A tyrosine stands out at this site on the nucleotidyltransferase AbiEii, the toxin of a type IV toxin-antitoxin system from Granulicella aggregans. It shares a loop with a leucine and a phenylalanine, next to helices that mix hydrophobic and charged side chains.

Target sequence: MDPYDIALCKLKRDNDRDFQDMLFLARTTPFDLEVFEQRYREELRPYLFGSVGEADLTFARWMEAIKEDRGKAED

Starting minibinder, 90 residues: GLSKEEIKKIYAEAFVEMMEAIREARANGKPFSKSRFSPAAIYEILSNLPGSDESDEEYYFRIAVDLANGNVEKYPGYGELFERYKKALQ

In silico complex, binder last:
């Protein structure tokens, strides 16, 4: 199962469990943030009728969280 | 701004477009392209159709993966829904 598809399916629900699942995926797979953003923008976002504003905010928070988590993993 | 009814209609239109693309690919002997309708996109469409129950996300995600791979015949209820929506949207 594609990790980007898994993460994107969890995005709209925006709960703490799905957020932690997304971070786990980003840590345990070769999760390229440029690919993740491209997949969101091109594959999911066009189908977020009536909820695109909230989804954009959630996606931005998730991207920042992954970047922050990766920065903390450096010693 | 869109009303709840307008949003429901837009999702039904997206569902019809998705089903037409799957059927066209099969009729032409071509593989259905994942780039147009990814599993995440299909999941979003299915989970927002009128009367959908989203309590079992793993079930709907598995359906979305099957449809992305062109396995539409496994879900005759969606075929029936496609015909109903196609008629209603004319």
């Amino acid at each position: 199962m594609d990790p980007y598809d898994i993460a994107l399916c969890k995005l709209k629900r925006d709960n703490d469990r799905d957020f932690q699942d997304m971070l786990f995926l980003a840590r345990t797979t070769p999760f390229d943030l440029e690919v993740f953003e491209q997949r969101y923008r091109e594959e999911l976002r066009p189908y977020l009728f009536g909820s695109v504003g909230e989804a954009d905010l959630t996606f931005a928070r998730w991207m920042e969280a992954i970047k922050e988590d990766r920065g903390k993993a450096e010693d | 701004g869109l009303s709840k009814e307008e949003i429901k209609k837009i999702y039904a239109e997206a569902f019809v477009e998705m089903m037409e693309a799957i059927r066209e690919a099969r009729a032409n002997g071509k593989p259905f392209s994942k780039s147009r309708f990814s599993p995440a996109a299909i999941y979003e469409i299915l989970s927002n159709l009128p009367g959908s129950d989203e309590s079992d996300e793993e079930y709907y995600f598995r359906i979305a993966v099957d449809l992305a791979n062109g396995n539409v015949e496994k879900y005759p209820g969606y075929g029936e829904l496609f015909e109903r929506y196609k008629k209603a949207l004319q």

All structures and effects described here came from computation, and none was measured in an experiment. Each round was built on the best design so far, called the reference, and compared with it.

## Round 1: A41P+F61L

A41P+F61L, in binder helices 2 and 3, was predicted to be deleterious. Neither the starting design nor this variant could be placed reliably on the target, so contacts could not explain the result. The starting design remained the reference.

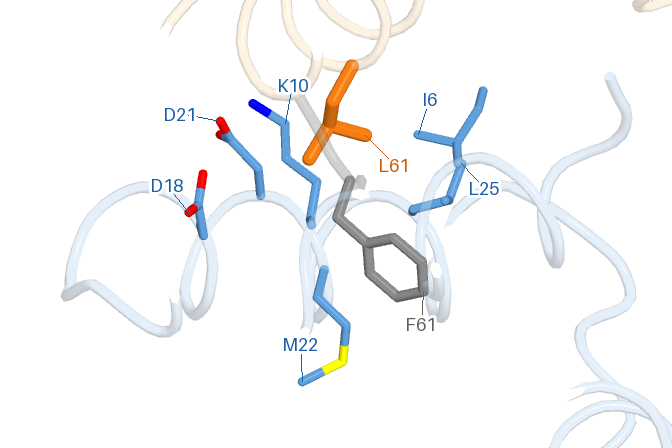
F61L, with the old binder laid onto the new pose, showing the old side chain in gray, the new in orange, and target Ile6, Lys10, Asp18, Asp21, Met22 and Leu25 in blue. These views use one predicted model apiece and draw its polar contacts as dashes; the discussion ignores those that don't recur across predictions.

## Round 2: F37Y

With F37Y the modelled interface improved, and the mutation was kept. The binder now had a well-defined pose, with its loop residue Tyr37 against target Tyr47. The added hydroxyl made no evident hydrogen bond to the target, so why it helped was unclear.

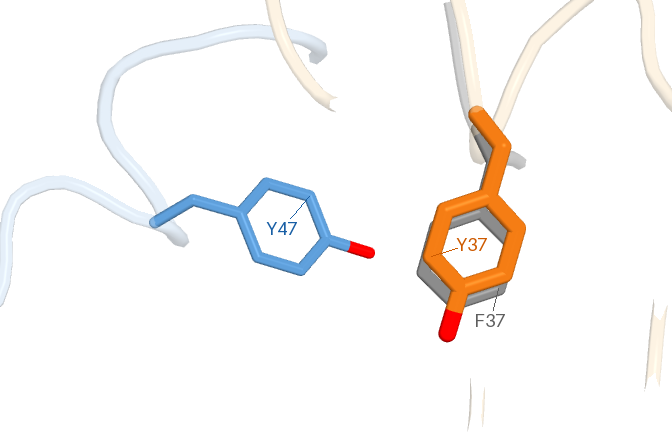
F37Y beside target Tyr47.

## Round 3: S38W+F61L

S38W+F61L was predicted to be severely damaging. In the reference, binder loop residue Ser38 hydrogen-bonded to target Glu43, while binder Phe61 covered target Met1, Ile6 and Cys9. The variant lost its defined pose. A bulky indole replacing a small hydroxyl, reduced hydrophobic cover, or both could have been responsible.

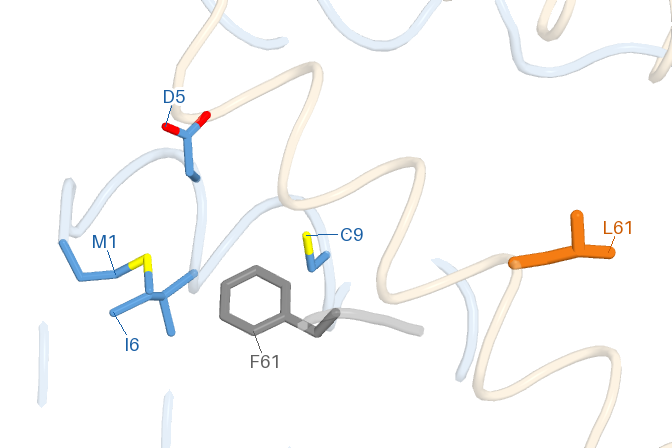
F61L, with the variant laid onto the earlier pose, near target Met1, Asp5, Ile6 and Cys9.

## Round 4: E44W

E44W, in helix 2, was expected to enhance affinity and was carried forward. Binder Glu44 had formed a salt bridge with target Lys12 while lying against target Leu44, Tyr47 and Leu48, greasy company for a carboxylate. The tryptophan contacted target Leu11, Lys12, Leu44 and Leu48 and hydrogen-bonded to the Leu8 backbone. A large ring bearing one donor apparently suited this patch. Target Lys12 also gained a salt bridge with binder Glu54 and packing from binder Tyr43.

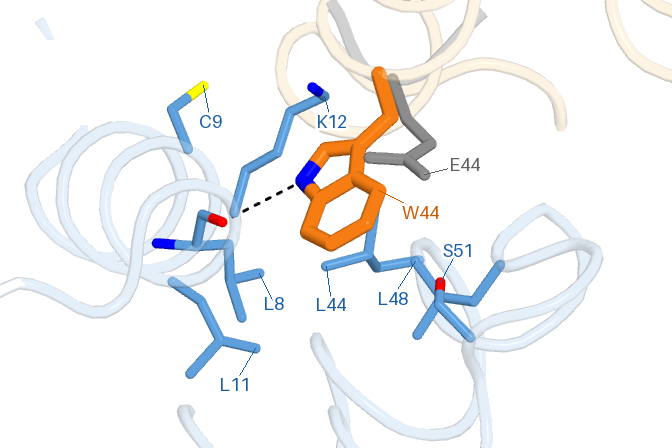
E44W among target Leu8, Cys9, Leu11, Lys12, Leu44, Leu48 and Ser51.

## Round 5: K34A+W44L

The modelled interface deteriorated with K34A+W44L. Binder loop position 34 had no persistent target contact either way. Leucine at binder position 44 stayed on the hydrophobic patch but lost target Leu11 and the hydrogen bond to Leu8. Binder Tyr43 and Phe61 also let go of target Lys12 and Ile6, respectively. Losing the indole was the likelier cause, though it was not tested alone here.

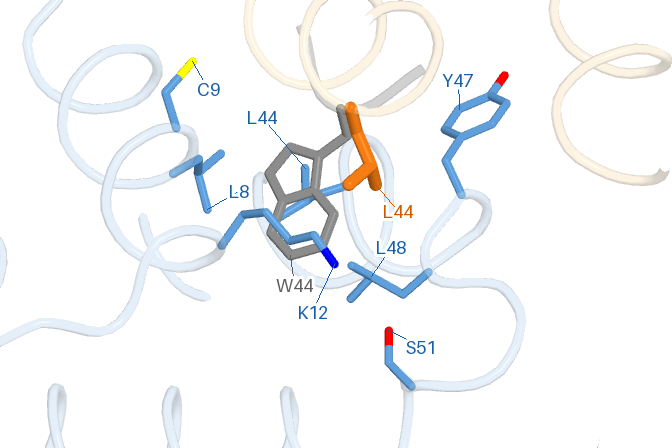
W44L with target Leu8, Cys9, Lys12, Leu44, Tyr47, Leu48 and Ser51.

## Round 6: I10L+Y43F

I10L+Y43F was predicted to be beneficial, and both mutations entered the reference. Each kept its partners: binder position 10, in helix 1, lay against target Phe49, and position 43, in helix 2, against target Cys9 and Lys12. The salt bridge from binder Glu54 to target Lys12 disappeared. A better nonpolar fit may have outweighed that loss, but this round could not divide the credit.

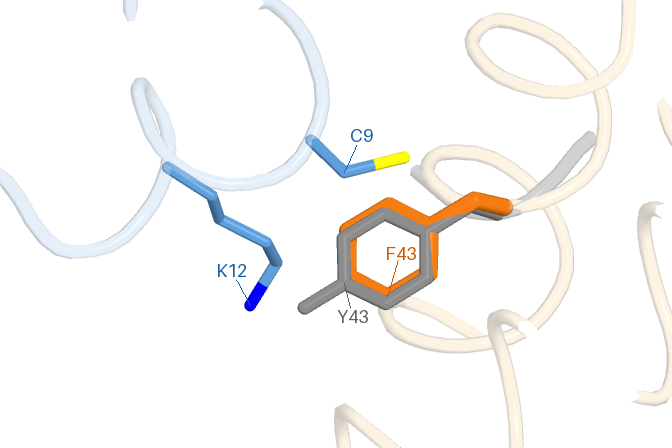
Y43F next to target Cys9 and Lys12.

## Round 7: N48S+E57D

The pair N48S+E57D was predicted to be advantageous and was retained. In binder helix 2, Asn48 had only grazed target Lys12, whereas Ser48 hydrogen-bonded to it. In helix 3, Asp57 preserved the salt bridge to target Arg13. Binder Glu54 and Val65 gained contact with target Arg13 and Met1, respectively, although the binder's Ala40 backbone lost a hydrogen bond to target Asp5. The shorter side chains may have positioned their polar groups better for the two basic residues.

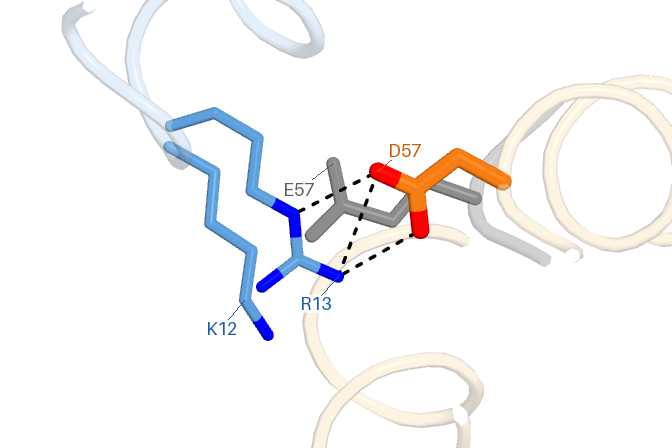
E57D near target Lys12 and Arg13.

## Round 8: S52A+F61K

S52A+F61K was expected to reduce affinity sharply. No reliable pose remained. Binder loop residue Ser52 had made no lasting target contact, so suspicion fell on placing a charged lysine where Phe61 had covered target Met1, Ile6 and Cys9. An effect of S52A on the loop could not be excluded.

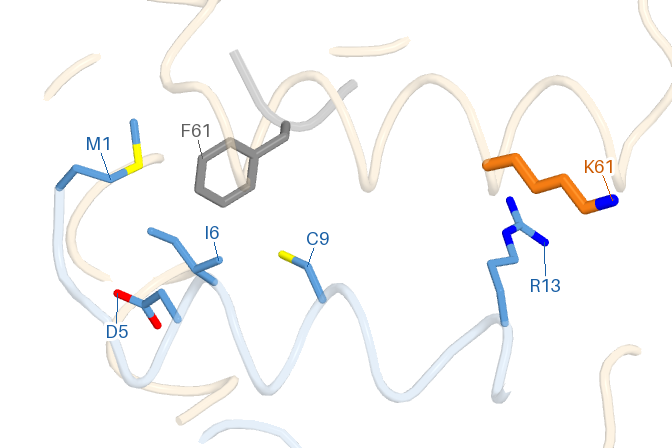
F61K, with the variant laid onto the earlier pose, beside target Met1, Asp5, Ile6, Cys9 and Arg13.

## Round 9: W44E+F61L

W44E+F61L was predicted to be damaging. Binder Glu44 recovered its salt bridge to target Lys12 but lacked the indole's contacts with target Leu8 and Leu11. Binder Leu61 did not reach target Ile6, and binder Ala40 left target Asp5. This agreed with round 4 in favoring tryptophan, while leaving the separate cost of F61L unknown.

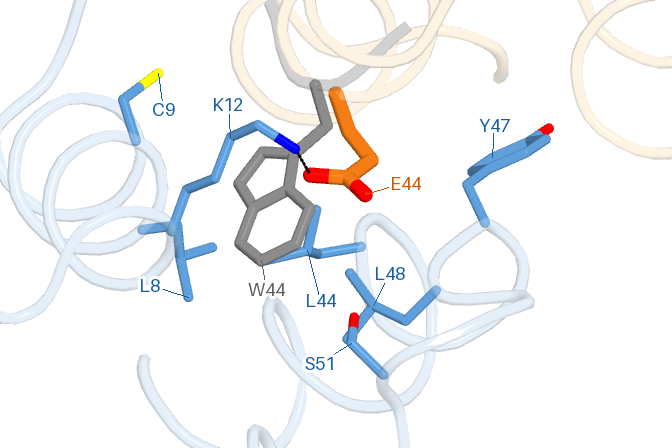
W44E amid target Leu8, Cys9, Lys12, Leu44, Tyr47, Leu48 and Ser51.

## Round 10: F43Y

On reverting with F43Y, the modelled interface deteriorated. The ring still lay on target Cys9 and Lys12, while binder Glu54 traded its contact with target Arg13 for a salt bridge to Lys12, and binder Ile7 gained target Phe49. This isolated one mutation from round 6 and showed that phenylalanine was preferred, perhaps because the hydroxyl found no partner on the target.

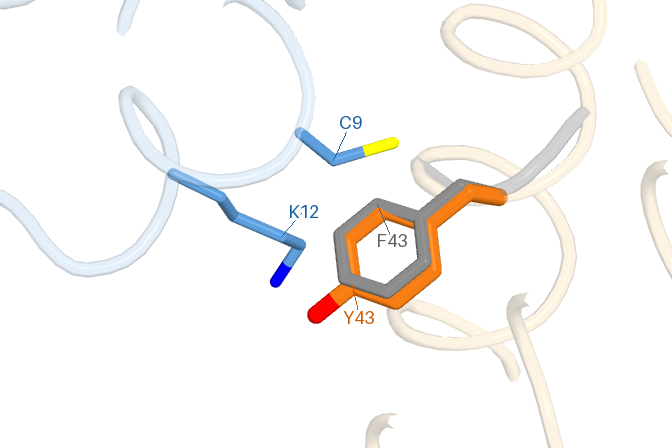
F43Y against target Cys9 and Lys12.

## Round 11: Y11F

Y11F, in helix 1, was predicted to be strongly deleterious. The ring still touched target Phe49, but the hydrogen bonds to the backbone of target Tyr47 and Phe49 were gone, as was the contact of binder Ala40 with target Asp5. Unlike the hydroxyl at binder position 43, this one had partners and probably fastened helix 1 to the target loop.

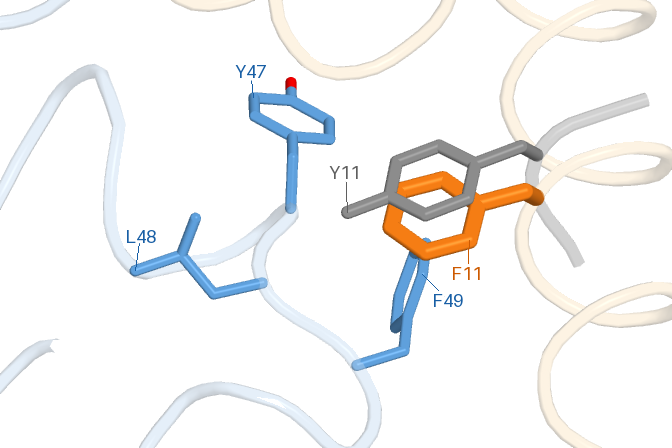
Y11F alongside target Tyr47, Leu48 and Phe49.

## Round 12: R36Q+D57G

Reduced affinity was expected for R36Q+D57G. Binder loop position 36 kept its backbone hydrogen bond to target Tyr47, but Gly57 could offer no salt bridge to target Arg13. Binder Glu54 and Val65 also lost their contacts. The missing carboxylate, or glycine loosening helix 3, seemed the more plausible explanation, although D57G was not isolated.

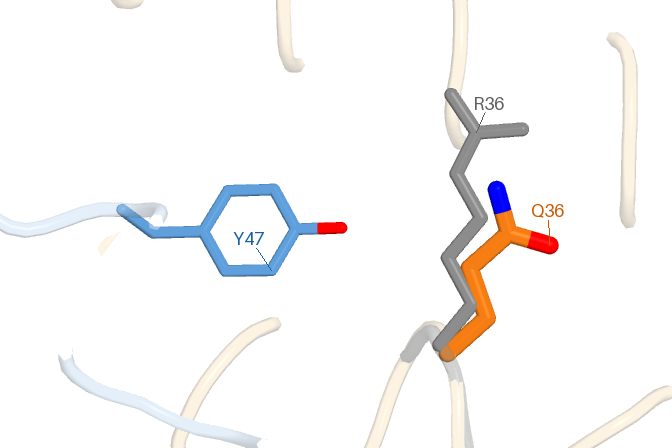
R36Q near target Tyr47.

## Round 13: R36F

R36F was predicted to be neutral, and the reference kept its arginine. Binder Phe36 made no persistent target contact, so even the backbone hydrogen bond to target Tyr47 appeared dispensable.

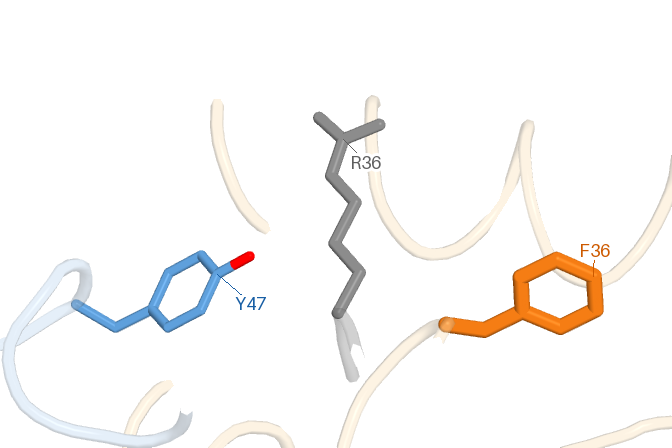
R36F with target Tyr47.

## Round 14: R36L+P39R

With R36L+P39R the modelled interface deteriorated greatly, and the binder could no longer be placed with confidence. Binder Pro39, at the start of helix 2, had rested on target Asp5. Given the tolerance at position 36 in round 13, losing the rigid proline was the likelier problem, even though arginine might look a natural partner for aspartate.

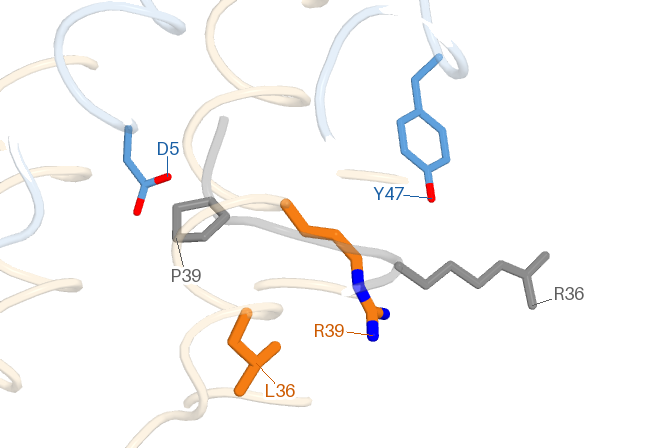
R36L+P39R near target Asp5 and Tyr47.

## Round 15: A40L+D57Q

A40L+D57Q was predicted to be highly damaging. In helix 2, binder Ala40 had sat against target Asp5 and Leu8, whereas leucine met target Leu8 and Leu44. Binder Gln57 replaced the salt bridge to target Arg13 with a hydrogen bond to the target's Cys9 backbone. Binder Trp44 switched its hydrogen bond from the backbone of target Leu8 to that of Tyr47, binder Ser38 gained one to target Glu43, and binder Pro39 and Glu54 lost their contacts. The larger leucine may have shifted helix 2 while the lost charge weakened the hold on Arg13. The new hydrogen bonds did not compensate.

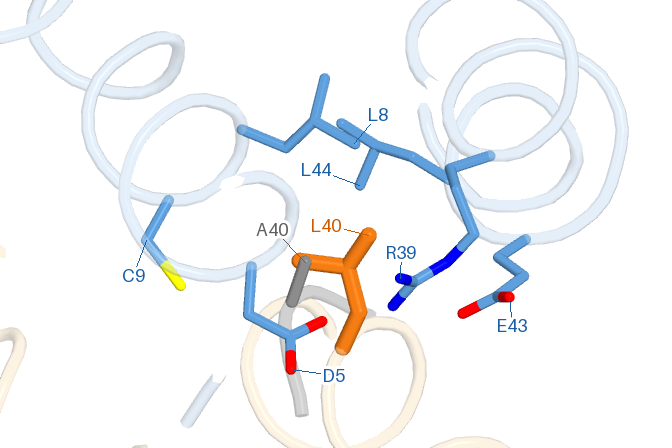
A40L among target Asp5, Leu8, Cys9, Arg39, Glu43 and Leu44.

## Round 16: E54Y

The loop mutation E54Y was expected to reduce affinity. Tyrosine still lay against target Arg13, and binder Ile7 gained target Phe49, but binder Asp57 came close to the like-charged target Asp18. That repulsion, or the loss of negative charge beside Arg13, may have accounted for the result.

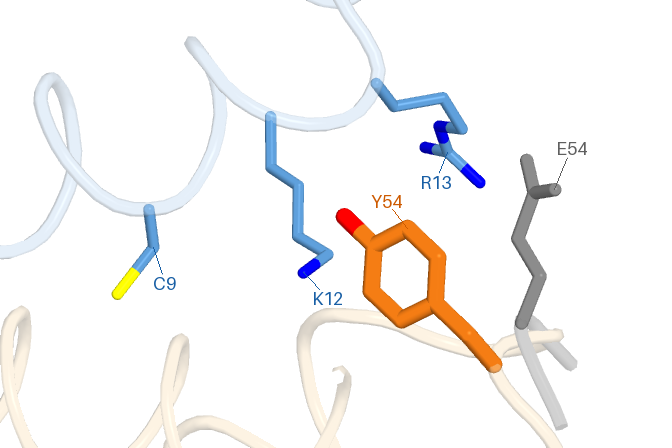
E54Y beside target Cys9, Lys12 and Arg13.

## The final design

The best design was the reference established in round 7, carrying I10L+F37Y+Y43F+E44W+N48S+E57D. Its modelled interface was greatly improved over the start and was predicted with confidence.

Final sequence: GLSKEEIKKLYAEAFVEMMEAIREARANGKPFSKSRYSPAAIFWILSSLPGSDESDDEYYFRIAVDLANGNVEKYPGYGELFERYKKALQ

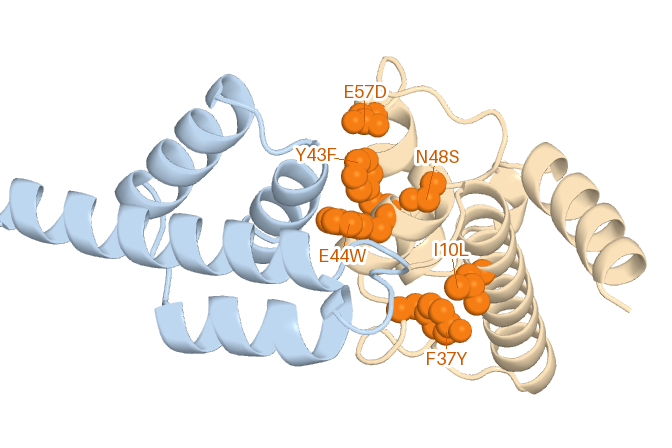
The whole final complex, with the target in pale blue, the binder in pale orange, and side chains that differ from the start as orange spheres.

## What the target wants

The predictions favored aromatic side chains on the target's hydrophobic patches. Binder Trp44 covered the leucine cluster and bonded to the target's Leu8 backbone, while binder Tyr11 needed its hydroxyl for the backbone of target Tyr47 and Phe49. Tyrosine was also preferred at binder position 37, against target Tyr47, but phenylalanine at position 43, over target Cys9 and Lys12.

Paired mutations gave less direct support for binder Phe61 over target Met1, Ile6 and Cys9, and for compact binder residues Ser38, Pro39 and Ala40. They likewise pointed to binder Ser48 for target Lys12 and binder Asp57 for target Arg13, where binder Glu54 was separately preferred to tyrosine. Binder position 36 looked permissive.

The predictions argued against removing the binder's Tyr11 hydroxyl, shrinking Trp44, shrinking or charging Phe61, crowding the start of helix 2, and stripping the acidic residues that faced target Arg13.